Engineer: The target is a lipocalin-like domain-containing protein from Alistipes, possibly just one domain of it: MNNIKSLIAALAFAGLTACADNSPKTFSGFITDASMNTVTVRALTDESTCTFATTAVDKSDANGLLLGAPVTVDYTGKLKDGAAATKIATDPTYAEAVGKWTMPDPIAPEGVMGVEIMVEGAARSINMATLVYTSWELQGEADKILLKGQSLGNGQTIDFTQTGMIAKTADGNYTLTIEGTGTVYTKARQ

The starting design is a 64-residue minibinder: LTSSDLSEEDKQELRNAIFEAERYLEIGDKENARATIQKIESFPEEIREQIKPILDDLRARLRQ

Predicted structure:
Amino acid sequence: MNNIKSLIAALAFAGLTACADNSPKTFSGFITDASMNTVTVRALTDESTCTFATTAVDKSDANGLLLGAPVTVDYTGKLKDGAAATKIATDPTYAEAVGKWTMPDPIAPEGVMGVEIMVEGAARSINMATLVYTSWELQGEADKILLKGQSLGNGQTIDFTQTGMIAKTADGNYTLTIEGTGTVYTKARQ
Amino acid sequence: LTSSDLSEEDKQELRNAIFEAERYLEIGDKENARATIQKIESFPEEIREQIKPILDDLRARLRQ
């Protein structure tokens, strides 16, 4: 739902020196299914779907074909199920975000606490009973996400939103910094 | 006495109080923040010393 509104940079592929209808075409939306040799995409514009063959596709920007990821598929020929994809590119912030984000538990330092960000906008808390993450979405800016949840306490339930900023560390890992709180999570490798 | 020696229930109560206090301070609800910090202050001194950096930050933010 809301993740599609964050995909701003899906540009029509143009400017090739092709002489005829062999010009690359694009199909943009979000991934609804993926198999060993296929990807299914629902369009942003009209909710139409197409299943592309991926047997000979450039996947250098595919980021693992995560369900719900904003995606642009390059293809040639007619748009129909079975069309051969030539390139697949997904939103890199989506792929960076999905995973477990932890910090040491200050009460039991051998353990961790944090948030698990999952495909299709799902989120859940790790070892935090009263700060309950429920969902997340892209913000339409690189490395920026929105987290949503409920804070429980003193007989109250308070809805919250937090902006998170993802940064790559020097050792090739990632941090997630919660804006306004100074809380910093590290992405768990397992 | 360390926080690892607390019962699982008391550990969870302490975690909850810390997170609740942080959230109340963030939204500017100082009355509930103060009440929640008082729950933390009721833990033994040894436990409060163990989490002193966290507790001092909460105390300072409550005074702002």

Where does it sit?

Analyst: Across several target loops and the neighbouring strands. All structures and binding outcomes here are computed predictions, not measurements.

Binder Ser3, Lys11, Leu14 and Arg15 gather around target Ile107, with Arg15 also forming a salt bridge to target Asp105. Further along helix 1, binder Asn16 meets target Thr130, Phe19 lies against target Met113 and Met128, Arg23 touches target Ser151, and Tyr24 hydrogen-bonds to target Asn154 and Gln156. From helix 3, binder Ile54 rests on target Pro106.

Engineer: What does the swap F19V do?

Analyst: It ranks worse than the start. Binder Phe19 covers target Met113 and Met128, and with valine the model cannot place the binder reliably. The smaller side chain may give up packing that the starting design depends on.

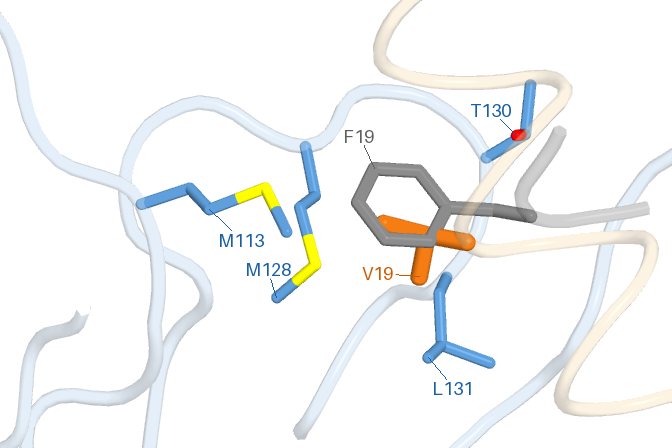
F19V near target Met113 and Met128, with the old side chain gray, the new one orange and target residues blue. Here and below, any dashes link polar atoms that lie close in one sampled model; some don't hold up in repeat predictions, and the text doesn't count them.

Engineer: And S4H/R15F/N16K/Y24L?

Analyst: That is less likely to bind than the start, by the model, and its placement is uncertain. Binder Ser4, in a loop, only grazes the target, but the other swaps remove side chains that engage target Asp105, Thr130, Asn154 and Gln156. Losing those polar partnerships could matter, though no single swap can be blamed.

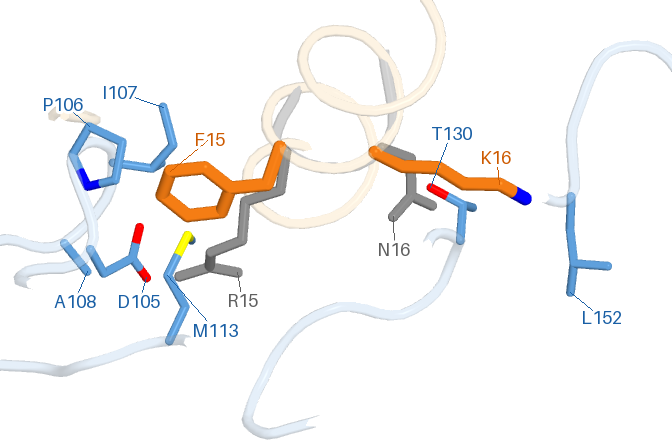
R15F and N16K laid onto the earlier design's pose, near target Asp105, Ile107 and Thr130.

Engineer: How about S3E/F19Y/E26F/T36K?

Analyst: It ranks worse, with no dependable pose. The swaps replace binder Ser3, which hydrogen-bonds to the backbone of target Ile107, and add a hydroxyl to the ring facing the target methionines. Binder Glu26 and Thr36 have little or no contact beforehand. The individual effects cannot be separated.

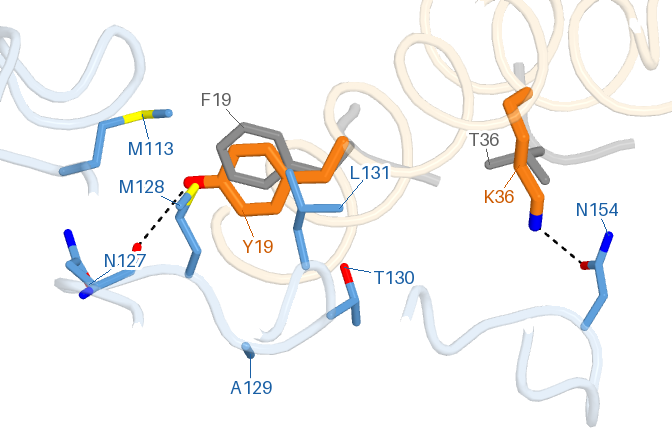
F19Y and T36K, with target Met113, Met128 and Asn154.

Engineer: What comes of N32Q, on helix 2?

Analyst: The ranking hardly moves. Binder Asn32 has no steady partner at this stage, while the longer glutamine reaches target Asn154. That added hydrogen bond brings no evident gain.

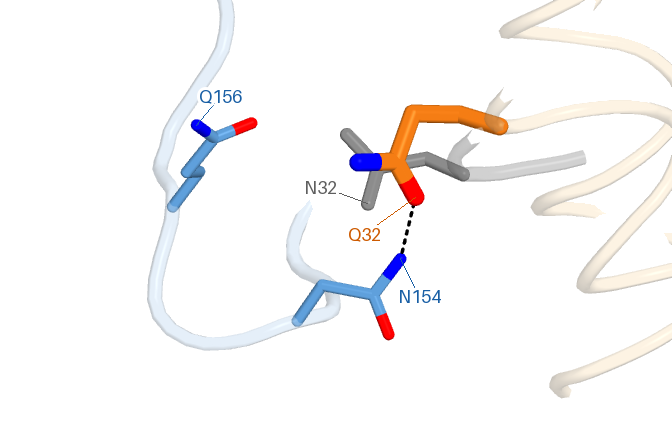
N32Q beside target Asn154 and Gln156.

Engineer: And E26T, on helix 1?

Analyst: It ranks about level, so the start remains the current lead. Binder Glu26 only brushes target Thr181, suggesting there is little to lose, but the variant's pose is too uncertain to interpret.

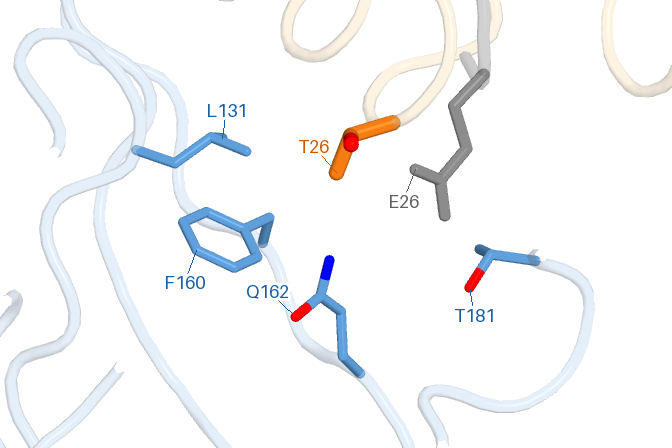
E26T near target Gln162 and Thr181.

Engineer: What about R23F, on the same helix?

Analyst: It ranks far better and becomes the current lead. Where arginine touches only target Ser151, phenylalanine also nestles against target Leu131, Ile158 and Phe160. Those strand residues form a hydrophobic patch, which probably suits a nonpolar ring much more than a charged group. Elsewhere, binder Glu20 gains a hydrogen bond to target Thr130, and binder Arg15 reaches target Met113.

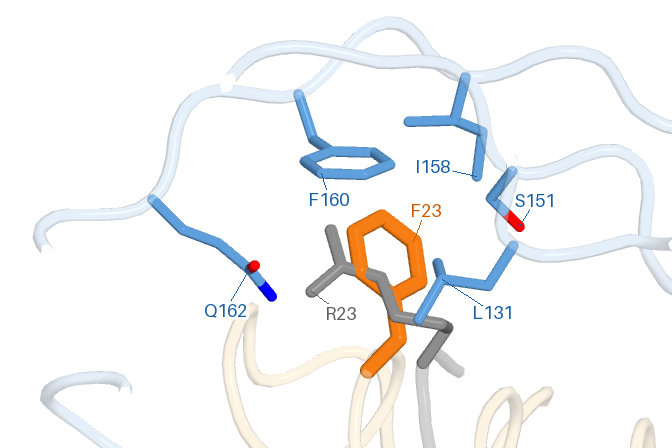
R23F with target Leu131, Ser151, Ile158 and Phe160.

Engineer: From there, what does F23Q do?

Analyst: Binding becomes far less likely, by the model, and no clear pose emerges. A polar amide presumably cannot replace the ring against target Leu131, Ile158 and Phe160.

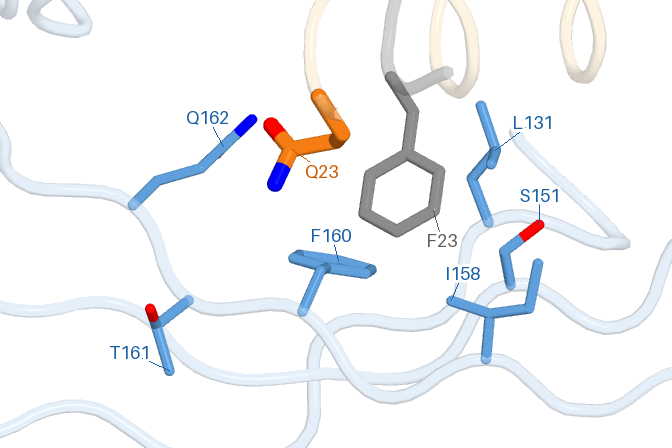
F23Q with target Leu131, Ile158 and Phe160.

Engineer: And Y24E, next door?

Analyst: This step ranks far worse. In the current lead, binder Tyr24 hydrogen-bonds to the backbone of target Gly153 and leans on target Asn154. With glutamate, the placement is unresolved. It is shorter, charged and has no ring, so it probably cannot hold that loop in the same way.

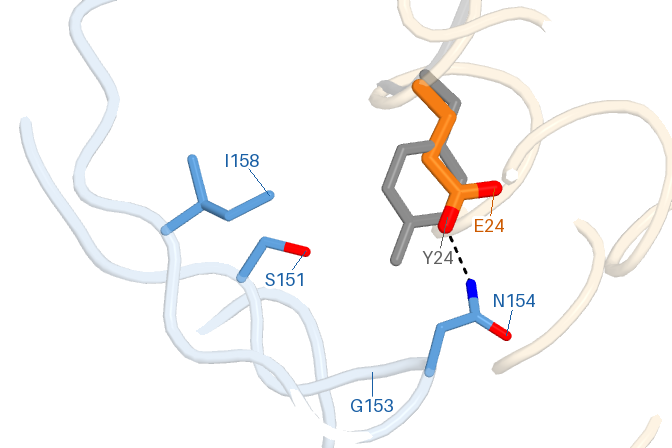
Y24E beside target Gly153 and Asn154.

Engineer: How does L14E/E22M/A35I/I51K fare?

Analyst: It ranks worse than the current lead. Binder Glu14 still touches target Ile107, but puts a charge against a greasy side chain. Binder Met22 settles on target Thr181, Ile35 skims target Asn154, and Lys51 hydrogen-bonds to the backbone of target Pro106. Meanwhile, binder Lys39 loses its bond to target Asn154, and binder Ile54 leaves target Pro106. The costs seem to outweigh the new contacts, though no swap is isolated.

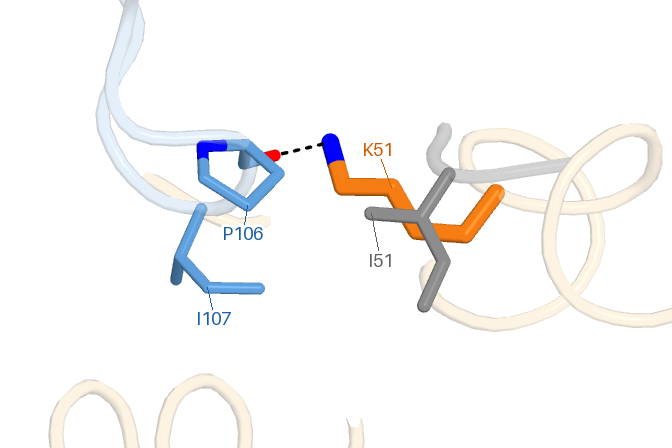
I51K beside target Pro106 and Ile107.

Engineer: And F19A/T36H/K39L/Q50Y?

Analyst: By the model, it is far less likely to bind. Binder Ala19 keeps target Met128 but loses Met113. On helix 2, the hydrogen bonds from binder Thr36 and Lys39 to target Asn154 disappear, as does the one from binder Gln50, on helix 3, to the backbone of target Pro106. Thinning several parts of the interface at once may explain the large drop.

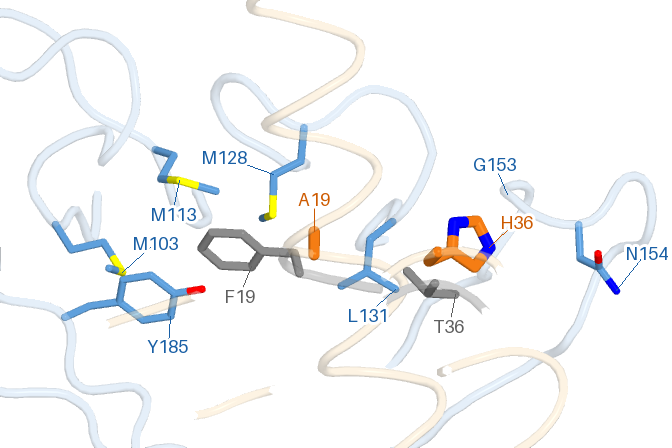
F19A and T36H, with target Met113, Met128, Gly153 and Asn154.

Engineer: What happens with F23H?

Analyst: It ranks far worse, and the model finds no trustworthy pose. Histidine is aromatic, but smaller and more polar than phenylalanine. Taken with arginine and glutamine, it suggests that the patch around target Ile158 and Phe160 needs a hydrophobic partner, and that a ring alone is not enough.

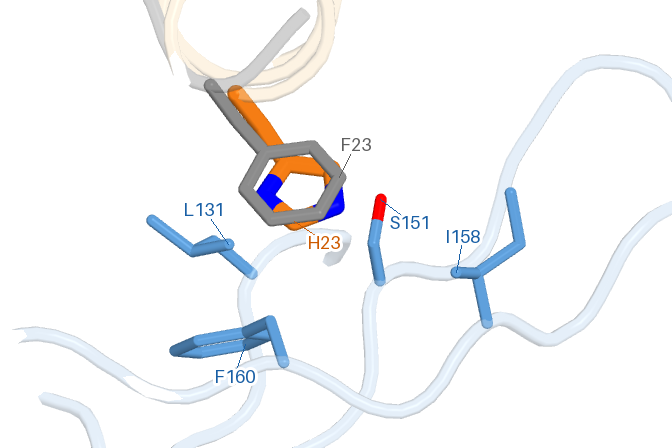
F23H with target Leu131, Ser151, Ile158 and Phe160.

Engineer: And with N32K?

Analyst: That also ranks far worse. In the current lead, unlike the start, binder Asn32 hydrogen-bonds to target Asn154 and Gln156. An amide can both donate and accept hydrogen bonds, whereas lysine only donates and is longer and charged. That is a plausible cause, although the variant has no reliable pose to confirm it.

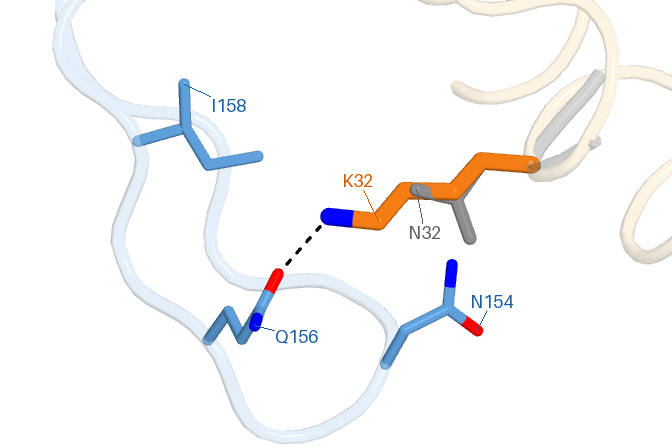
N32K near target Asn154 and Gln156.

Engineer: What does E20Q do on helix 1?

Analyst: It makes binding less likely, by the model. Binder Glu20 hydrogen-bonds to target Thr130 and Ser151, while glutamine turns to the backbone of target Leu152. The bonds from binder Tyr24 to target Gly153 and from binder Lys39 to target Asn154 also go, so the swap may disturb the fit along that loop.

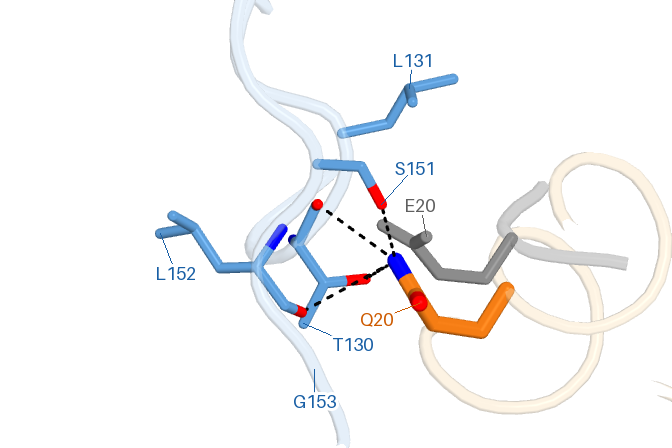
E20Q with target Thr130, Ser151 and Leu152.

Engineer: And E20N?

Analyst: It ranks about the same and is not carried forward. Binder Asn20 keeps the hydrogen bond to target Thr130, although binder Lys39 again loses its bond to target Asn154. Reaching Thr130 therefore seems to matter more than carrying a negative charge.

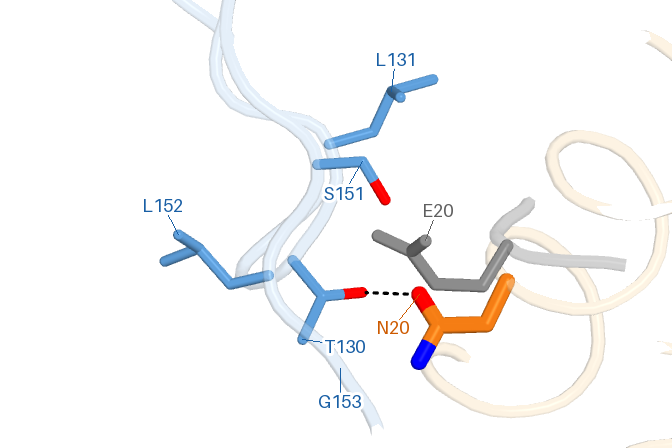
E20N with target Thr130, Ser151 and Gly153.

Engineer: How about Q50W, on helix 3?

Analyst: The model finds it about as likely to bind, so Gln50 stays. A hydrogen bond to the backbone of target Pro106 gives way to packing against target Ile107, while binder Ser3 loses its hold on Ile107. The gains and losses may simply cancel.

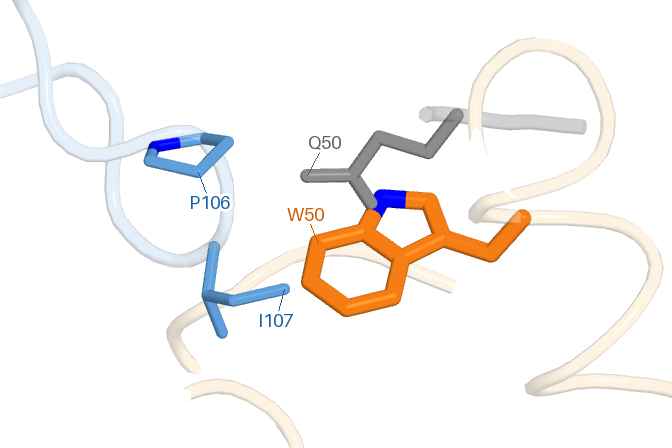
Q50W beside target Pro106 and Ile107.

Engineer: What about E22I, on helix 1?

Analyst: It ranks better, and the current lead now carries E22I/R23F. Glutamate only skirts target Thr181, Gly182 and Thr183, whereas isoleucine sits against Thr181. Threonine's methyl group offers a small nonpolar surface, which may favor isoleucine. Methionine makes that contact too in the earlier combination, where the accompanying swaps obscure its effect.

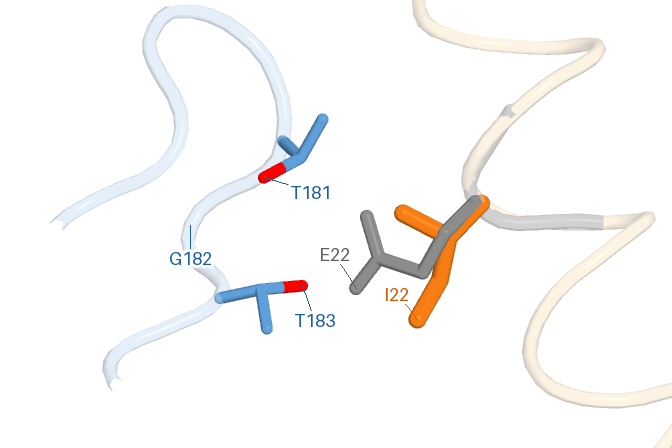
E22I near target Thr181, Gly182 and Thr183.

Engineer: And S3L, in the binder's opening loop?

Analyst: The ranking is essentially unchanged, and the current lead stands. Leucine gives up serine's hydrogen bond to the backbone of target Ile107 but still lies against that residue, and binder Gln12 picks up target Ala129. The bond looks dispensable here.

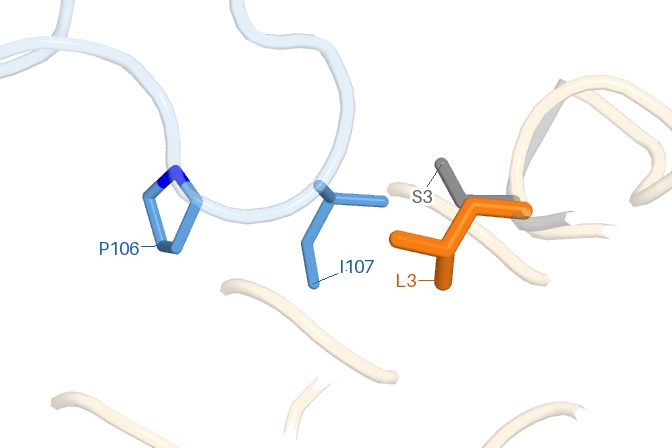
S3L beside target Pro106 and Ile107.

Engineer: How does S3L/F19V/A35L/T36D fare?

Analyst: It is more likely to bind, by the model, and becomes the current lead. Binder Leu3 stays on target Ile107. Binder Val19 keeps target Met113 and Met128 and trades Met103 for Leu131. On helix 2, Leu35 grazes target Asn154, and Asp36 preserves threonine's hydrogen bond to it. Binder Glu26 gains contact with target Gln162, and the backbone of binder Asn32 bonds to Asn154. In exchange, binder Asn16 loses its bond to target Ala129, and binder Tyr24 comes off Asn154.

No single swap earns the credit. S3L alone is neutral, and F19V alone ranks worse in the starting design, so valine's fit apparently depends on its surroundings.

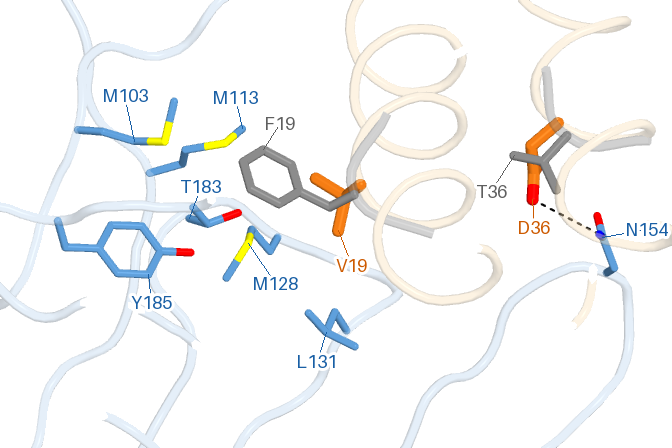
F19V and T36D, with target Met113, Met128, Leu131 and Asn154.

Engineer: Which design is best overall?

Analyst: The one carrying S3L/F19V/E22I/R23F/A35L/T36D, which ranks far better than the start and has a confidently predicted interface: LTLSDLSEEDKQELRNAIVEAIFYLEIGDKENARLDIQKIESFPEEIREQIKPILDDLRARLRQ

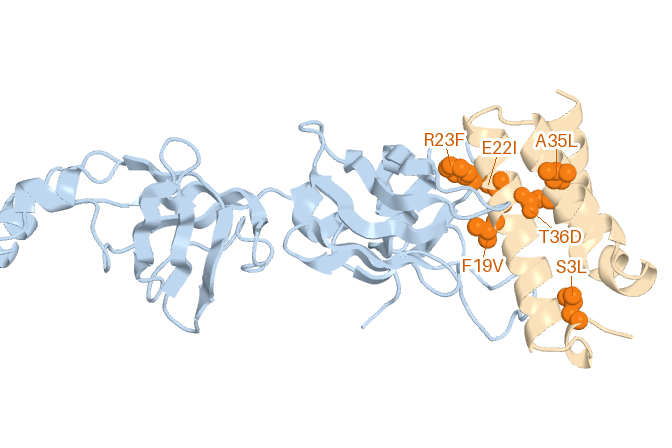
The whole final complex, with the target pale blue, the binder pale orange and side chains that differ from the start as orange spheres.

Engineer: So what does this target want from a binder?

Analyst: Above all, the predictions favor a large nonpolar side chain, phenylalanine, at binder position 23, against target Leu131, Ile158 and Phe160. They also favor isoleucine at 22 on target Thr181. Position 19 supplies hydrophobic cover for the target methionines, with valine succeeding only in the later combination.

Around that core, they favor hydrogen-bonding partners: glutamate or asparagine at binder position 20 for target Thr130, tyrosine at 24 for the backbone of target Gly153, and an amide at 32 for target Asn154 and Gln156. The best design also has binder Asp36 and Lys39 on target Asn154, Arg15 paired with target Asp105, and leucines at 3 and 14 against target Ile107, though no step shows a separate benefit for these.

The predictions argue against polar or charged residues at binder position 23, glutamate at 24, lysine at 32 and glutamine at 20, and against stripping several polar contacts at once.